# Mutating an antibody Fv against a Clostridium DUF3343 protein

The target is a DUF3343 domain-containing protein from Clostridium. The site combines a helix with neighbouring loops and a strand near the C-terminus.

Target sequence: MNYIALFFTHSGAIKYNRFLRGKDIKTETSPIPRKLSSSCGIGVRFYMNENIDEILSEDLEKIYEIKEEDYNLVYQCE

Starting antibody Fv: VH: QVQLVQSGAEVKKPGASVKVSCKASGYTFTSYSMHWVRQAPGQGLEWMGYIFPRNGSTKYNEKFRGKATMTSDTSASTAYMELSSLRSDDTAVYYCARRLSGSIYLGYWGQGTTVTVSS VL: DIVMTQSPSTLSASVGDRVTITCKASQDIYDILAWYQQKPGKAPKLLISDATTLQSGVPSRFSGSGSGTEFTLTISSLQPDDFATYFCQQVFDTPYTFGQGTKLEIK

All structures and binding outcomes here are computed predictions, and none is measured experimentally. Numbering runs sequentially along each chain.

At the start, heavy-chain S33, H35, F52 and R99 surround target loop residue E58. The light chain and heavy-chain I104 meet the target helix at S11, I14, K15 and R18. Each round mutates the working design, the best one so far.

## Round 1: light-chain Y to T at position 96

This CDR-L3 mutation is predicted to weaken binding. Light-chain Y96 rests against target K15, and threonine is probably too short to replace the ring. The variant cannot be placed reliably on the target, and Y96 stays.

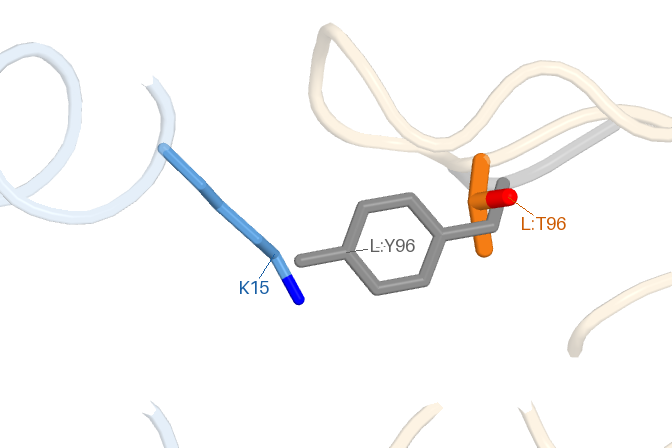
Light-chain Y to T at position 96 beside target K15, with the old side chain gray, the new one orange and the target blue. Throughout, dashed lines are the polar contacts of just the one model drawn; some don't hold up in repeat predictions, and the text doesn't count them.

## Round 2: heavy-chain I to F at position 104

Predicted affinity decreases sharply. Heavy-chain I104, in CDR-H3, lies against target S11 and K15. A rigid aromatic ring may fit poorly against the helix, though the variant's position is too uncertain to tell. The mutation is dropped.

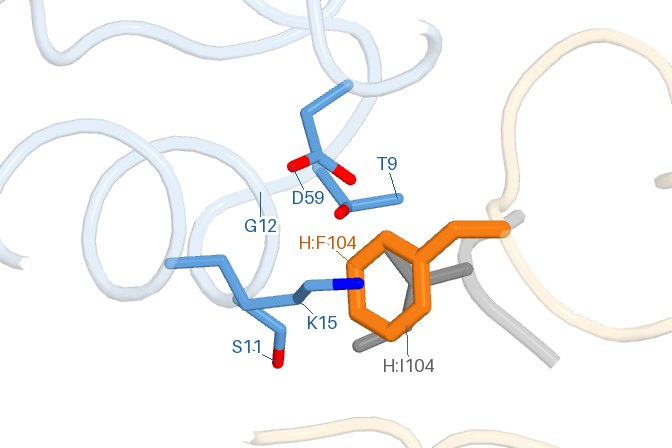
Heavy-chain I to F at position 104, with target S11, G12 and K15.

## Round 3: heavy-chain I to M at position 104

The modelled interaction gets much weaker. Methionine is hydrophobic but unbranched and flexible, so in these surroundings it may not reproduce isoleucine's fit against target S11 and K15. No dependable complex emerges, and I104 stays.

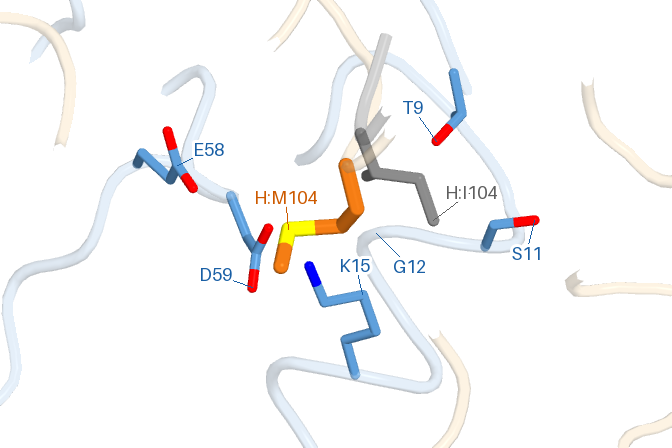
Heavy-chain I to M at position 104, overlaid on the earlier pose, with target S11, K15 and D59.

## Round 4: heavy-chain H to Y at position 35; light-chain D to S at position 50 and F to D at position 92

Together these mutations are predicted to be very harmful. In the working design, heavy-chain H35 hydrogen-bonds to target E58, light-chain D50 hydrogen-bonds to target S11, and light-chain F92 covers target I14 and R18. Both polar and nonpolar contacts are at risk, but the new geometry is unresolved and no single mutation can be blamed. None is kept.

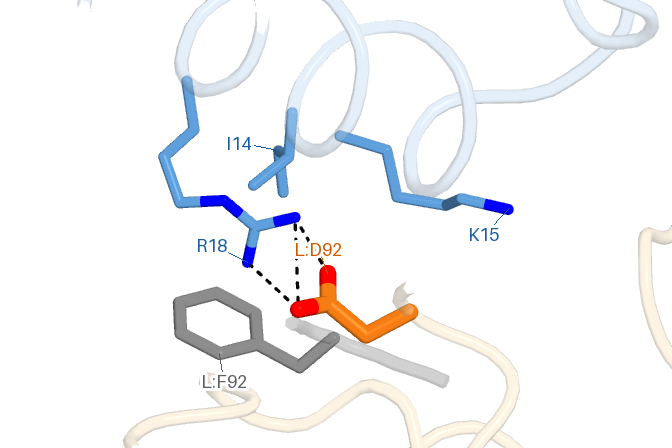
Light-chain F to D at position 92, with target I14, K15 and R18.

## Round 5: heavy-chain N to M at position 55 and R to N at position 99; light-chain D to S at position 93

The predicted effect is strongly negative. Beforehand, heavy-chain N55 hydrogen-bonds to the backbone of target D53, heavy-chain R99 holds both the carboxylate and the backbone of target E58, and light-chain D93 pairs with target R18. Neutral replacements cannot form salt bridges, a plausible cost, although the variant has no trustworthy placement. The starting design stands.

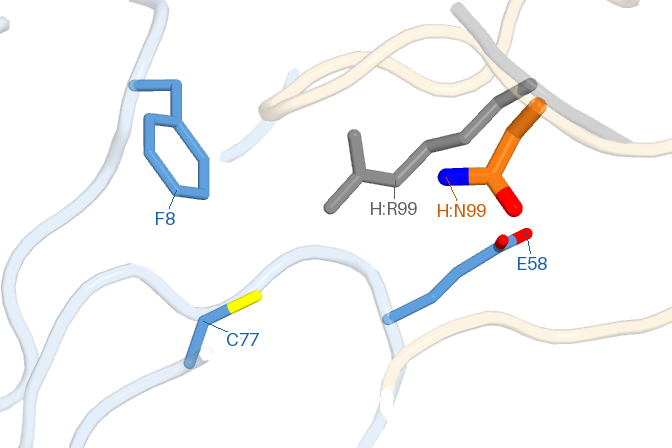
Heavy-chain R to N at position 99, overlaid on the earlier pose, with target F8, E58 and C77.

## Round 6: heavy-chain S to L at position 33

This CDR-H1 mutation is predicted to weaken binding. Leucine still touches target E58, but the backbone hydrogen bond that serine makes to it disappears. Heavy-chain F52 also loses contact with target S57 and E58, and heavy-chain T28 with target E78. The extra bulk seems to disturb the fit around the loop, despite gains elsewhere that include a hydrogen bond from the light-chain V91 backbone to target K15. Leucine is dropped.

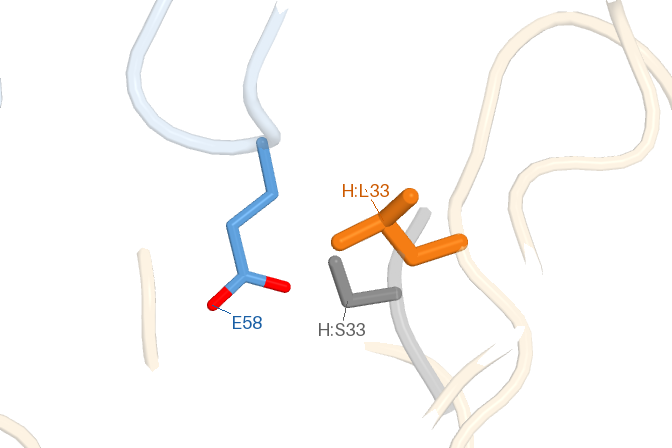
Heavy-chain S to L at position 33, with target E58.

## Round 7: heavy-chain S to A at position 33

Predicted affinity increases. Alanine keeps both the backbone hydrogen bond and the close contact with target E58. Target K15 loses contact with heavy-chain I104 and gains the bond to light-chain V91, but that bond also appears with leucine, so it is unlikely to be the whole explanation. A very small side chain probably suits the space beside the glutamate. Heavy-chain A33 enters the working design.

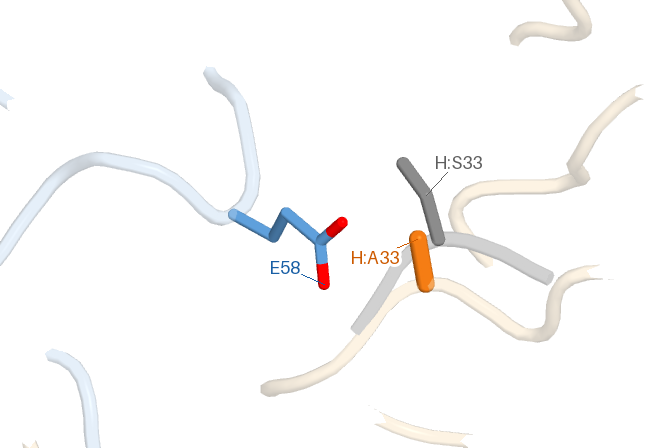
Heavy-chain S to A at position 33, with target E58.

## Round 8: light-chain I to R at position 32

This CDR-L1 mutation is predicted to weaken binding greatly. Light-chain I32 sits against target S11, while the arginine variant finds no reliable arrangement. A long cation may be unwelcome beside a target helix already bearing K15 and R18. Isoleucine stays.

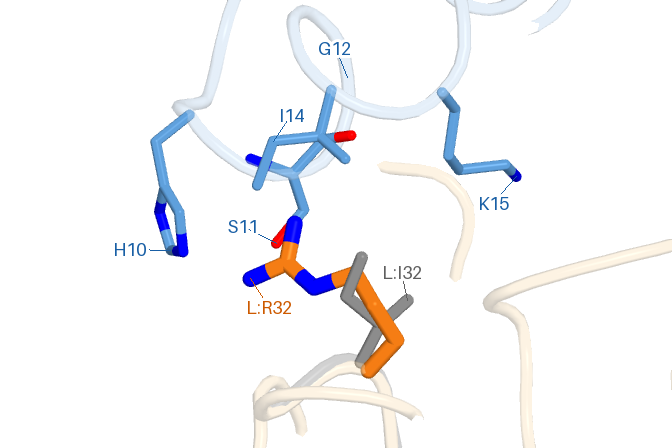
Light-chain I to R at position 32, overlaid on the earlier pose, with target S11, I14 and K15.

## Round 9: heavy-chain T to H at position 28 and R to N at position 99; light-chain D to Y at position 93

The modelled interaction gets far weaker. The mutations replace a threonine that hydrogen-bonds to target E78 and again remove the charged partners of target E58 and R18. The new contacts are uncertain. The resemblance to round 5 suggests that these salt bridges matter, though neither is tested alone. The set is discarded.

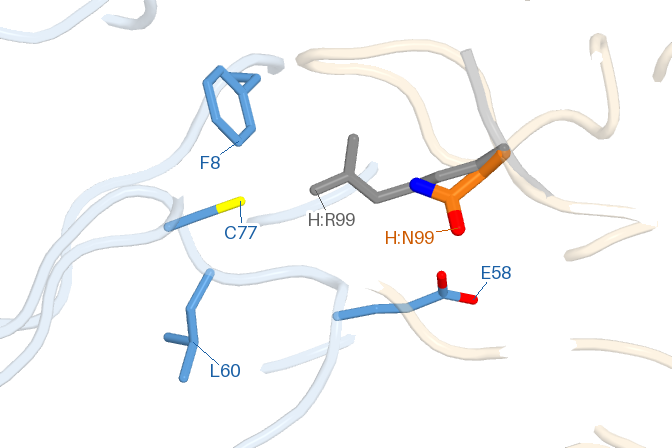
Heavy-chain R to N at position 99, overlaid on the earlier pose, with target F8, E58, L60 and C77.

## Round 10: heavy-chain Y to W at position 105

This mutation is predicted to be harmless, with no clear gain. The CDR-H3 tyrosine only grazes target S11, and tryptophan makes no lasting contact, so the position appears peripheral. Target K15 exchanges contact with light-chain Y96 for heavy-chain I104 and light-chain V91. The working design keeps tyrosine.

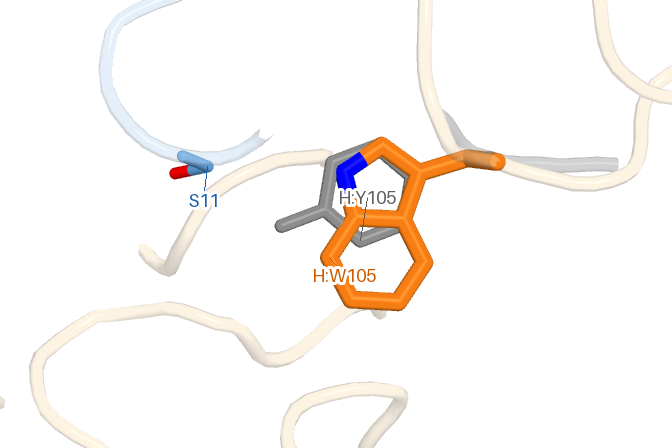
Heavy-chain Y to W at position 105, with target S11.

## Round 11: heavy-chain Y to H at position 32 and A to S at position 33; light-chain F to L at position 92

The predicted effect is negative. Histidine loses tyrosine's hydrogen bond to the backbone of target E78. Serine hydrogen-bonds to target E58 but lacks alanine's backbone bond and close fit. Leucine stays against target R18 and adds a backbone hydrogen bond to target K15.

Heavy-chain R99 gains a salt bridge to target D59 but approaches the like charge of target K15. Undoing round 7 may contribute to the result, but the effects cannot be separated. None of these mutations is carried forward.

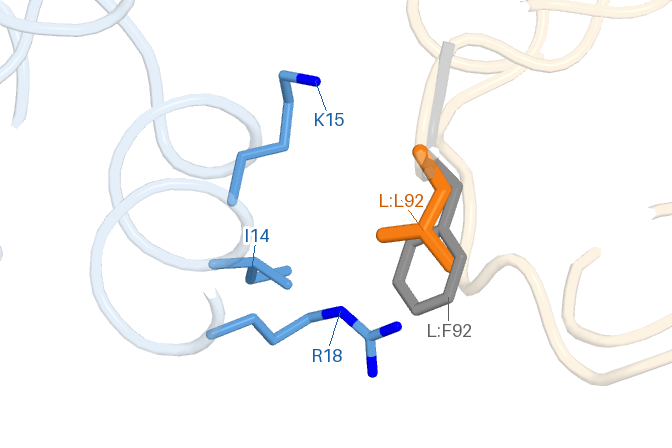
Light-chain F to L at position 92, with target I14, K15 and R18.

## Round 12: heavy-chain R to Y at position 54

This CDR-H2 mutation is predicted to strengthen binding. Tyrosine gives up arginine's salt bridge to target D53 while staying against target L56 and Y75. Light-chain Y96 also loses a hydrogen bond to target K15. No new contact explains the gain, but a ring may suit this leucine and tyrosine patch better than a flexible, charged side chain does. Heavy-chain Y54 joins the working design.

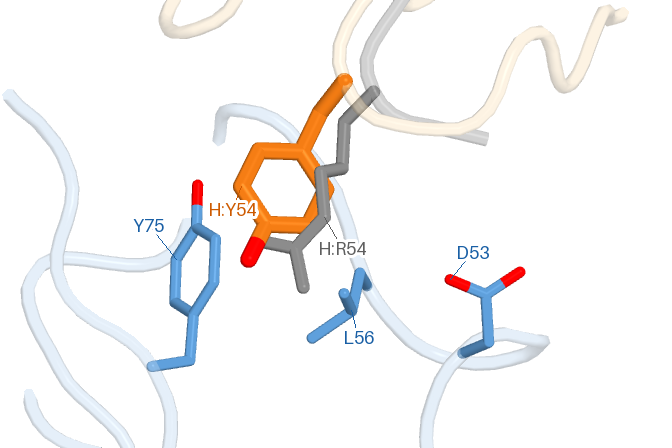
Heavy-chain R to Y at position 54, with target D53, L56 and Y75.

## Round 13: heavy-chain I to M at position 104

On the updated working design, this mutation is predicted to be harmful. Methionine touches target S11 and K15, as isoleucine does. Light-chain Y96 regains its hydrogen bond to target K15, while light-chain F92 loses target I14, perhaps reflecting a poorer fit along the helix. Methionine is not kept in this round.

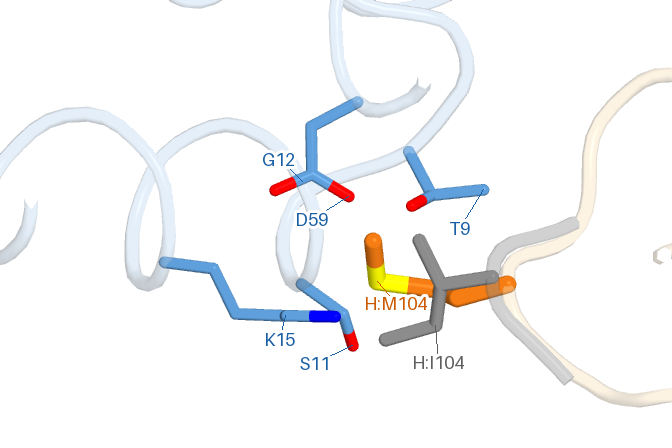
Heavy-chain I to M at position 104, with target S11, G12 and K15.

## Round 14: heavy-chain Y to K at position 32

Predicted affinity decreases. Tyrosine only brushes target E58 and E78 here, and lysine skims target E58 and C77 without forming a salt bridge. The cost may be indirect: light-chain I32 and F92 lose target I14, and heavy-chain R99 nears the positive target K15, although light-chain Y96 gains a hydrogen bond to that lysine. Heavy-chain Y32 stays.

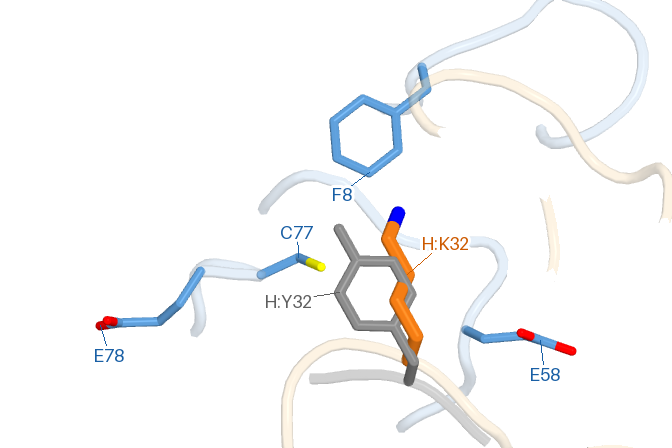
Heavy-chain Y to K at position 32, with target E58, C77 and E78.

## Round 15: heavy-chain G to E at position 102 and I to M at position 104; light-chain Y to I at position 30

The modelled interaction gets stronger. Glycine lightly touches target F8 and T9, and glutamate brushes only T9. Methionine keeps target S11 but trades K15 for G12 and D59. Light-chain I30 meets target I14, as tyrosine does.

Elsewhere, heavy-chain S31 and Y32 reach target C77, heavy-chain N55 hydrogen-bonds to the backbone of target L56, and light-chain F92 loses target I14. Methionine alone is predicted to be harmful, so its companions may reseat it or outweigh its cost. The gain belongs to the combination, which is kept whole.

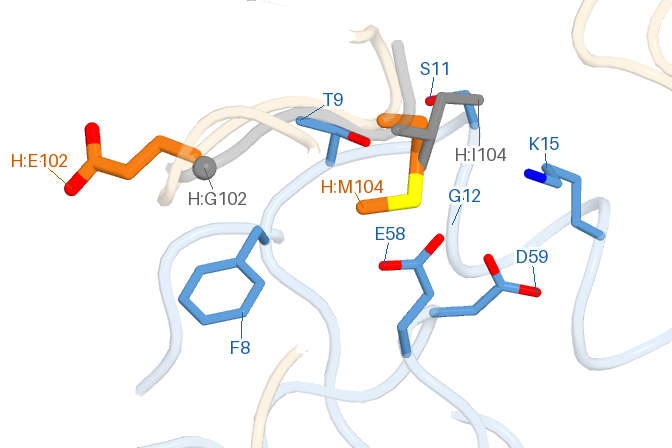
Heavy-chain I to M at position 104 and G to E at position 102, with target T9, S11, G12 and D59.

## The final design

The round 15 design is the best overall, with a confidently modelled interface and much stronger predicted binding than the start. It carries heavy-chain A33, Y54, E102 and M104, and light-chain I30.

Final sequence: VH: QVQLVQSGAEVKKPGASVKVSCKASGYTFTSYAMHWVRQAPGQGLEWMGYIFPYNGSTKYNEKFRGKATMTSDTSASTAYMELSSLRSDDTAVYYCARRLSESMYLGYWGQGTTVTVSS VL: DIVMTQSPSTLSASVGDRVTITCKASQDIIDILAWYQQKPGKAPKLLISDATTLQSGVPSRFSGSGSGTEFTLTISSLQPDDFATYFCQQVFDTPYTFGQGTKLEIK

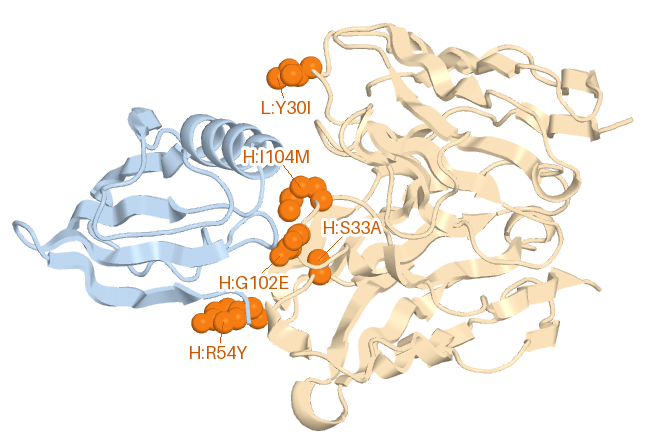
The final complex, with the target pale blue, the binder pale orange and side chains that differ from the start as orange spheres.

## What this target wants from a binder

The predictions favor a close fit around target E58, with a positive charge at heavy-chain 99, a hydrogen-bond partner at 35, an aromatic ring at 52 and a small alanine at 33. Nearby, they prefer tyrosine to arginine at heavy-chain 54, against target L56 and Y75, while heavy-chain N55 bonds to the target backbone.

Along the helix, the favored design sets hydrophobic light-chain I30, I32 and F92 against the target and pairs light-chain D93 with target R18. At heavy-chain 104, isoleucine is preferred among single mutations, and methionine is favored only alongside heavy-chain E102 and light-chain I30.

The predictions argue against leucine at heavy-chain 33, phenylalanine at heavy-chain 104, threonine at light-chain 96 and a positive charge at position 32 of either chain. They also disfavor combinations that strip away the salt bridges to target E58 and R18.